Editing a minibinder against a glyoxalase family enzyme

The target is a catechol 2,3-dioxygenase-like lactoylglutathione lyase family enzyme from Bacteroidota.

Target sequence: MQLNHINLVVTDVPAAIRLFEHHLGFTCIDNRRDVIAVLTGSNNFVVVLWSSALNKTDHVAYPENFHIGFYQDNKESVLALYEKLKSDQLTFDSEPRKMRNTFGFYFRFDSLLIEISVLPQSPLPD

Starting binder sequence: GLSADERVRELLRRIRRSTDMEEQKDILFDMLLILILNPSDDSAEFLAEIEKYLDKVSEQGAGISFTIQKNQMFNYAKRLARRYERRRRRR

Predicted structure:
């Protein structure tokens, strides 16, 4: 069984498309009137960006600690992505730092928490 | 002028006459958007007819992004229609 898609509710579909395309390795393959967009990433993973207007709201709330994560190959990739995201005036919970068995950081896009961290090389600690 | 239901009926008349796949995709999007924003007693009937056109357009090779997008909208519209019917029956 593969997790092969997610549907993310966002308040600003064009801004979400820009984030996912410019920084997160996705390509937008369809955007209908900034209301619903389909993006594809590595291994044909699909993100659907769904406007909160379809839910009749102008805001999005995710549960505490809900997040999505992107594993990077090494610390250098995490640091490079951090600098790239920082230059685009995004808001961060912290600078990249050591975490349990990894290295990374979190940032917020609207209400969505996003983790960027090093892919663990083993489920057992080294 | 037209009510949400009348707009959907007009769009159904248009898609019956359409031979242009891009126009058909736009009409399907518009109908689903209207039903998401304006559920009514007739939503279930409209969605049954819309589903027939979704199937026809997919068979014509509309592509995976169309299928994903419209399935997400259709399934949500259907849940809203069922919710609307439940609320009405409580009266």
């Amino acid at each position: 069984m593969q997790l092969n898609h997610i549907n993310l509710v966002v308040t600003d579909v064009p801004a979400a498309i820009r984030l996912f395309e410019h920084h997160l390795g996705f390509t937008c393959i369809d955007n209908r009137r900034d209301v619903i967009a389909v993006l594809t990433g590595s291994n044909n993973f699909v993100v659907v960006l769904w406007s909160s207007a379809l839910n009749k709201t102008d805001h999005v709330a995710y549960p505490e600690n809900f997040h999505i994560g992107f594993y990077q190959d090494n610390k250098e990739s995490v640091l490079a992505l951090y600098e790239k995201l920082k230059s685009d005036q995004l808001t961060f919970d912290s600078e990249p730092r050591k975490m349990r068995n990894t290295f990374g950081f979190y940032f917020r896009f609207d209400s969505l928490l996003i983790e960027i961290s090093v892919l663990p090389q083993s489920p057992l600690p080294d | 002028g037209l009510s949400a239901d009348e707009r959907v009926r007009e769009l159904l008349r248009r898609i019956r006459r359409s031979t242009d796949m891009e126009e058909q995709k736009d009409i399907l999007f518009d109908m689903l958007l209207i039903l998401i924003l304006n559920p009514s007693d007739d939503s279930a009937e409209f969605l049954a007819e819309i589903e027939k056109y979704l199937d026809k357009v997919s068979e014509q090779g509309a592509g995976i992004s169309f299928t994903i997008q419209k399935n997400q909208m259709f399934n949500y519209a259907k849940r809203l229609a069922r919710r609307y019917e439940r609320r009405r029956r409580r009266r």

Every structure and binding effect described here is computed, and none is measured.

Trial 1 changes L to D at position 37, in the binder's second helix. Predicted binding is weaker than for the starting design, which remains the reference, meaning the best design so far. Neither has a reliable placement on the target, so contacts cannot explain the difference.

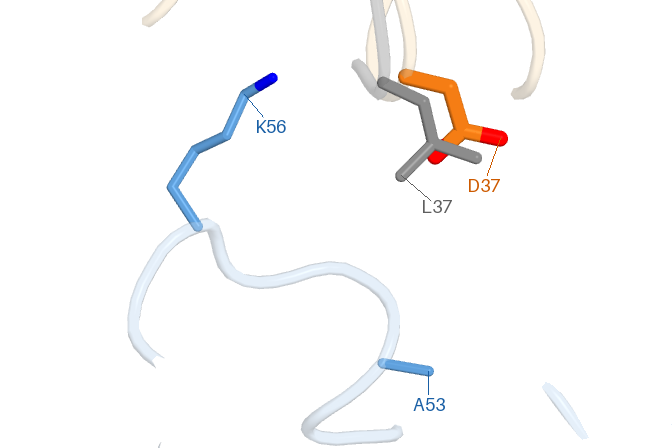
L to D at position 37 with target A53 and K56, showing the old side chain in gray, the new one in orange and target residues in blue. Each close-up shows one of several predicted models, with close polar atoms joined by dashes; the text goes by what most predictions agree on, which may be fewer bonds.

Trial 2 changes P to I at position 39, in the loop after that helix. The variant shows better predicted binding and becomes the reference. The binder now has a defined placement, though I39 makes no lasting target contact. Removing proline's backbone constraint may help neighboring residues settle.

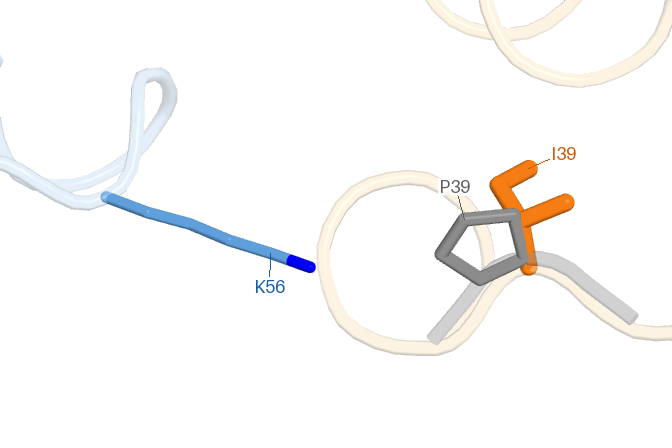
P to I at position 39, with target K56.

Trial 3 changes K to I at position 25, L to N at 37 and S to D at 58. The predicted outcome is a large loss, so the reference stays. The variant cannot be placed reliably. Binder K25 only grazed target R32 and S58 had no regular partner, but L37 lay against target K56 and hydrogen-bonded to it through the backbone. Losing leucine's nonpolar surface is a plausible cause, though not an isolated one.

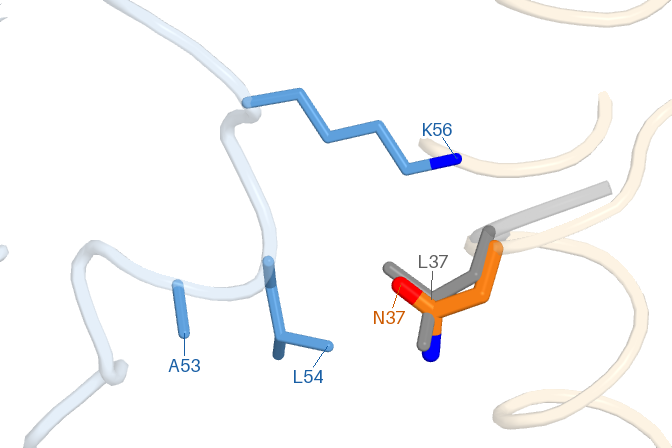
L to N at position 37, with target A53, L54 and K56.

Trial 4 changes S to A at position 65 and K to F at 70, both in helix 4. The binder is expected to bind more readily, and both edits carry forward. Binder A65 keeps serine's contact with target I29 but not D30. F70 rests against target R32, where lysine had no steady partner, while binder Q69 lets go of that arginine. Alanine suits a helix and an aromatic ring suits arginine's flat face, so either edit could be helping.

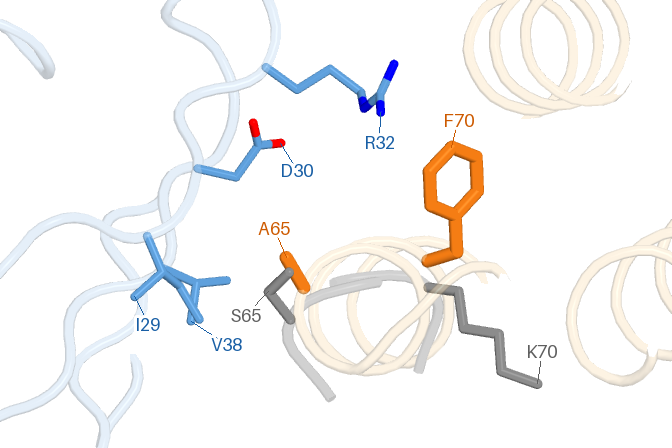
S to A at position 65 and K to F at 70, with target I29, D30, R32 and V38.

Trial 5 changes F to E at position 29, Q to D at 72 and M to I at 73. Compared with the reference, predicted affinity falls sharply, and the edits are dropped. Binder F29 had covered target R32, R33 and V35, Q72 met W50, and M73 met I36. The variant has no dependable placement, perhaps because new acids face partly nonpolar surfaces.

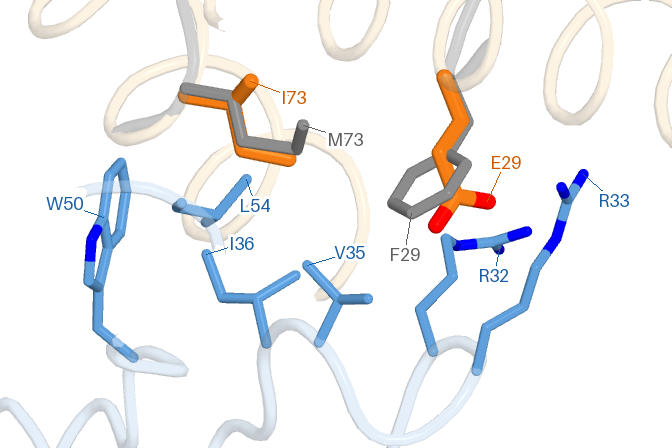
F to E at position 29 and M to I at 73, laid onto the earlier design's pose, with target R32, R33, V35, I36, W50 and L54.

Trial 6 changes Q to I at position 69. Modelled binding is stronger, making this the reference. Glutamine hydrogen-bonded to target D30 and the backbone of target I36, while touching I36 and V38. Isoleucine gives up those bonds but fits against target D30, R32, I36 and V38. Binder A65 also regains target D30, and F70 leaves R32. Nonpolar fit seems worth more here than hydrogen bonds that water could equally supply.

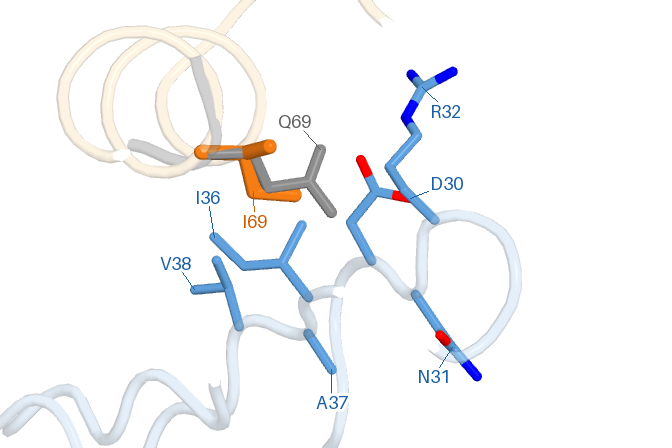
Q to I at position 69, with target D30, N31, R32, I36, A37 and V38.

Trial 7 changes F to W at position 29, in helix 2. The variant shows much poorer predicted binding and is set aside. Tryptophan keeps phenylalanine's contacts with target R32, R33 and V35 and adds target I36, so the contacts do not explain the drop. The larger ring may fit awkwardly.

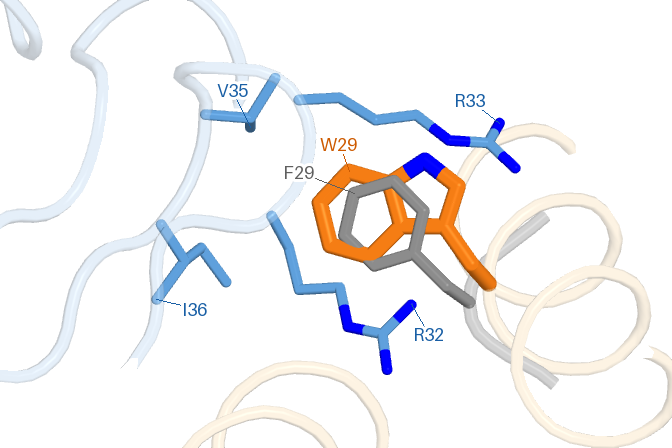
F to W at position 29, with target R32, R33, V35 and I36.

Trial 8 changes F to L at position 29 and I to D at 69. The computed result is a loss, and the reference holds. Binder L29 retains only target R32, and D69 loses isoleucine's whole patch. The binder shifts: its L33 reaches target V35 and I36, its R7 nears the like-charged target R33, and its L37 and A65 leave target K56 and I29. Both edits remove nonpolar surface, so either could be responsible.

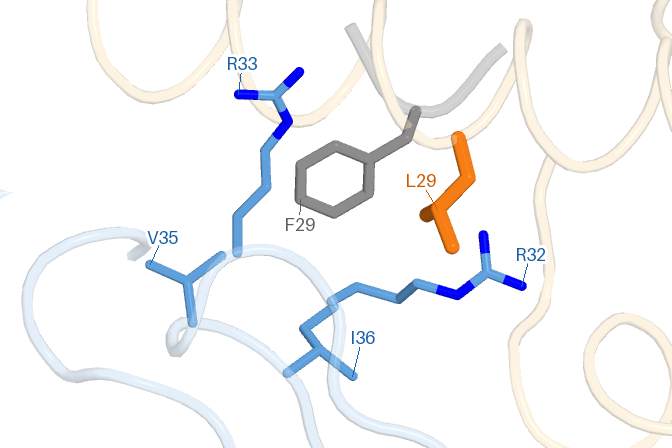
F to L at position 29, with target R32, R33, V35 and I36.

Trial 9 changes L to I at position 33, F to L at 70 and Y to I at 76. The binder is predicted to bind far less readily, and nothing is kept. No trustworthy placement remains. Binder L33 and F70 only brushed target L54 and R32, whereas Y76 leaned on target W50 and hydrogen-bonded to N55. Isoleucine has neither a ring nor a polar tip, making that edit the likeliest suspect.

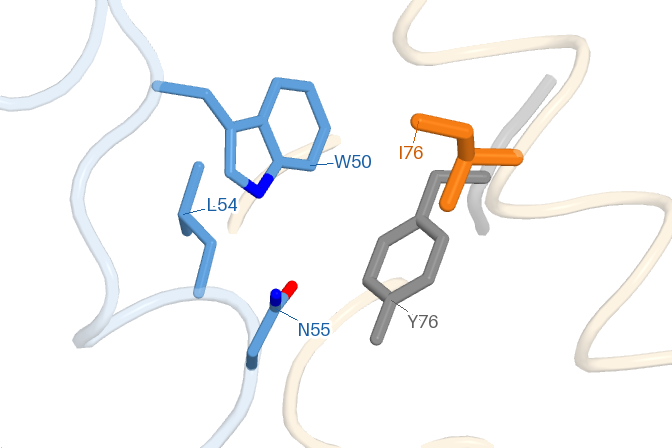
Y to I at position 76, with target W50, L54 and N55.

Trial 10 changes K to I at position 25, Q to L at 72 and K to R at 78. Predicted affinity rises, and all three enter the reference. Binder K25 held a positive charge against target R32, which neutral I25 merely grazes. At 72, leucine trades glutamine's hydrogen bond to target N7 for contact with V48, and keeps W50. Binder R78, like the lysine, has no steady partner, and A65 slips off target I29. Less repulsion and a better nonpolar match could both contribute. Evidently I25, also present in trial 3, can be tolerated.

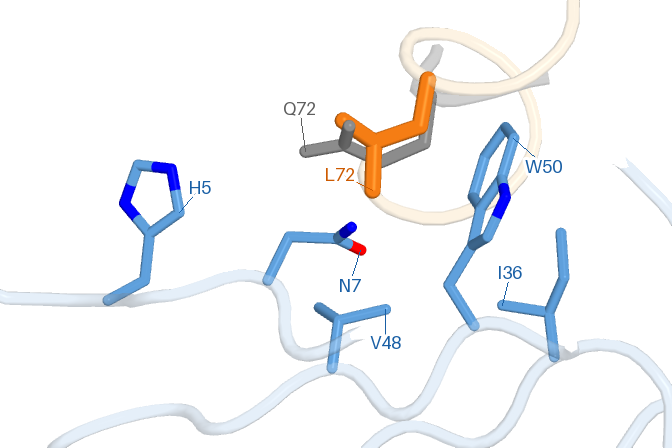
Q to L at position 72, with target H5, N7, I36, V48 and W50.

Trial 11 changes L to S at position 37, M to F at 73 and Y to H at 76. Modelled binding is weaker than for the reference, which stays. Binder S37 loses the backbone bond to target K56 and hardly reaches it. H76 stays on target W50 but bonds to the L54 backbone instead of N55. Binder F73 adds target L54 to I36, F29 gains target I36, and E22 forms a salt bridge with target R32, yet these do not compensate. Every polar replacement at 37 has accompanied a decline.

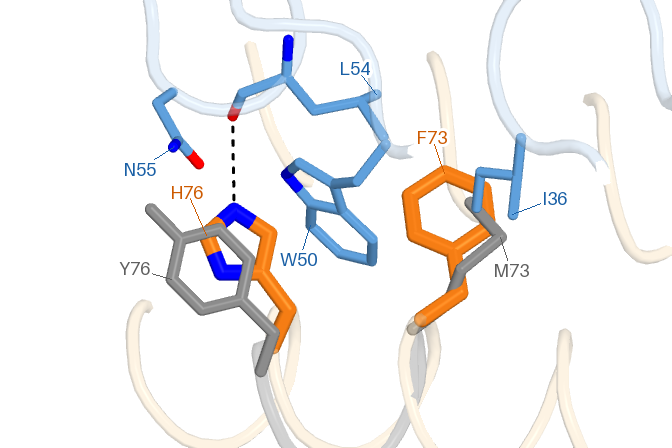
Y to H at position 76 and M to F at 73, with target I36, W50, L54 and N55.

Trial 12 changes R to A at position 17, D to E at 30 and Y to R at 76. The variant shows poorer computed binding and is discarded. Binder position 17, in helix 1, has no steady contact either way, E30 preserves the salt bridge to target R33, and R76 reproduces tyrosine's contacts with target W50 and N55. The contacts leave this unexplained, though longer, more flexible side chains may cost more to hold still.

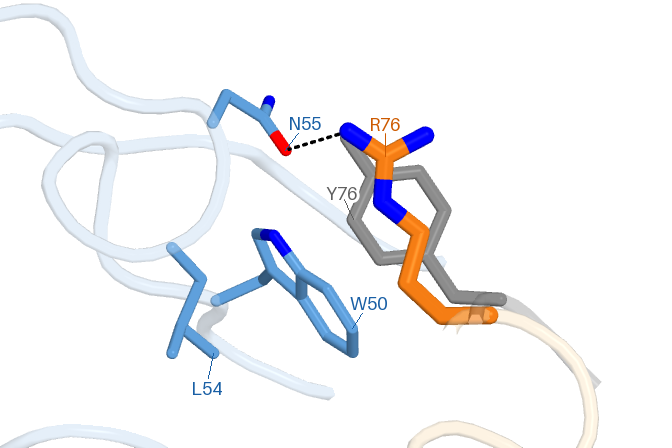
Y to R at position 76, with target W50, L54 and N55.

Trial 13 changes R to E at position 17, M to I at 21 and L to Y at 33. The predicted outcome is a gain, and this becomes the reference. Binder positions 17 and 21 have no regular target partners before or after. Where leucine skimmed target L54, tyrosine sits against both V35 and L54, plausibly filling a nonpolar gap, although its effect is not isolated. Binder A65 recovers target I29, while D26 loses a salt bridge to target R32.

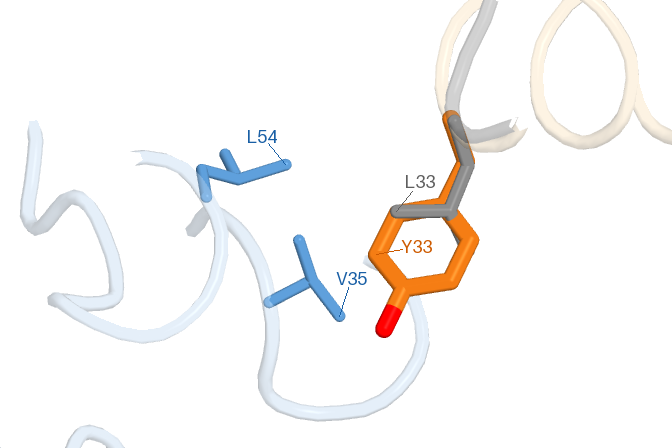
L to Y at position 33, with target V35 and L54.

Trial 14 changes Y to E at position 33, I to M at 69 and L to I at 72. The binder is expected to bind less readily, so the reference stands. Binder E33 scarcely reaches target V35 and L54, a poor setting for a charge and a likely cause. M69 keeps isoleucine's partners, and I72 touches target V48 and W50 where leucine had held only V48. Binder M73 also gains W50 and D26 regains its salt bridge, without rescuing the variant.

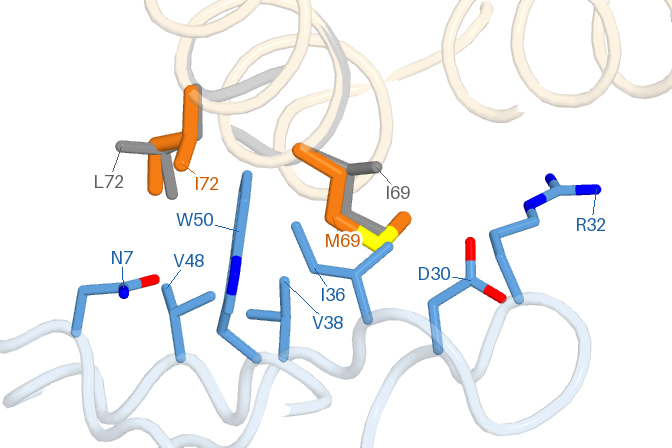
I to M at position 69 and L to I at 72, with target N7, D30, R32, I36, V38, V48 and W50.

Trial 15 changes L to E at position 2 and A to S at 48. Predicted affinity falls, and neither edit is kept. These positions, in the opening loop and helix 3, make no lasting target contact in either design, so any effect is presumably indirect.

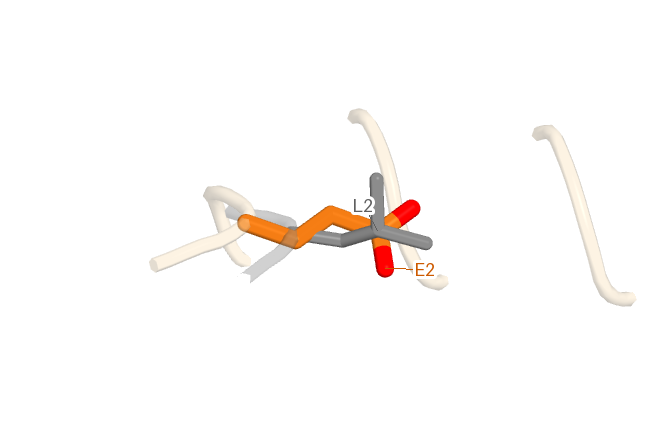
L to E at position 2, with no target residue close enough to draw.

Trial 16 changes D to T at position 26, A to G at 65 and M to E at 73. Modelled binding is much weaker, and the reference is unchanged. Binder position 26 goes from brushing target R32 and R33 to brushing only R33. G65 loses alanine's fit against target I29 and D30, only skimming D30 and V38, and E73 puts a charge against nonpolar target I36. Binder F66 gains a backbone bond to target D30 and L72 reaches W50, but F29 loses target R33 and V35. Glycine's flexibility and the misplaced charge may both hurt.

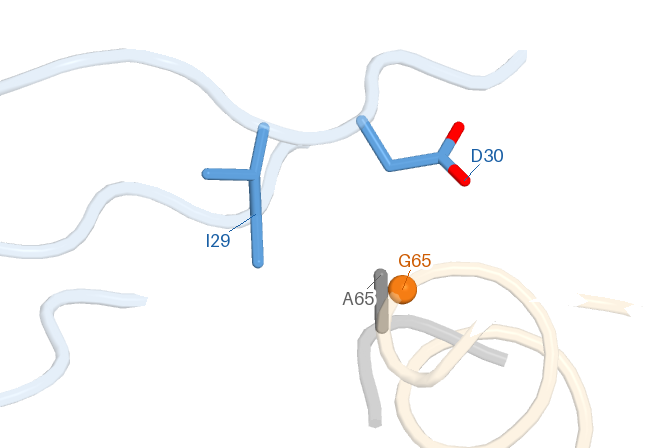
A to G at position 65, with target I29 and D30.

The best design comes from trial 13 and combines its edits with those of trials 2, 4, 6 and 10. Its predicted binding is far better than the start's, with a confidently modelled interface.

Final binder sequence: GLSADERVRELLRRIRESTDIEEQIDILFDMLYILILNISDDSAEFLAEIEKYLDKVSEQGAGIAFTIIFNLMFNYARRLARRYERRRRRR

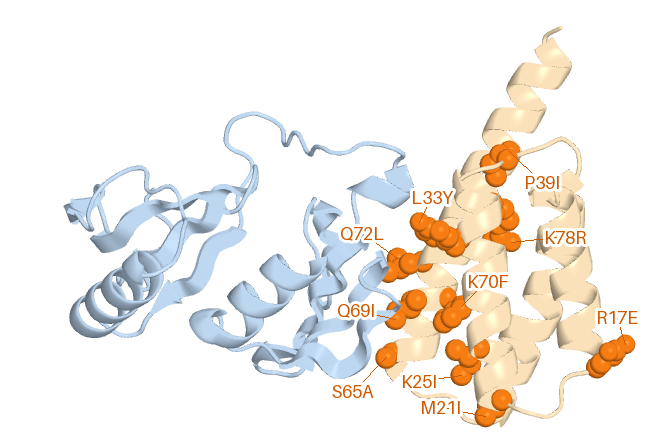
The final complex, with the target in pale blue, the binder in pale orange and side chains that differ from the start as orange spheres.

The predictions favor a mostly nonpolar face built from binder helices 2 and 4. On helix 2, they favor phenylalanine at 29 against target R32, R33 and V35, an acid at 30 paired with target R33, and tyrosine at 33 over V35 and L54. Binder I36 also meets target L54, and L37 covers L54 and K56. In the following loop, isoleucine is preferred to proline at 39.

On helix 4, they favor alanine at 65 against target I29 and D30, and nonpolar chains along the target's strands: I68 on V38, I69 on D30, R32, I36 and V38, L72 on V48, and M73 on I36. Tyrosine at 76 supplies a ring for target W50 and a hydrogen bond for N55.

The clearest things to avoid are tryptophan at 29 and aspartate at 37, each tested alone. Combined edits also argue against acids at 29, 33, 69, 72 and 73, other polar residues at 37, glycine at 65, replacing Y76, and positive charge near target R32 and R33. Extra contacts alone do not ensure better predicted binding.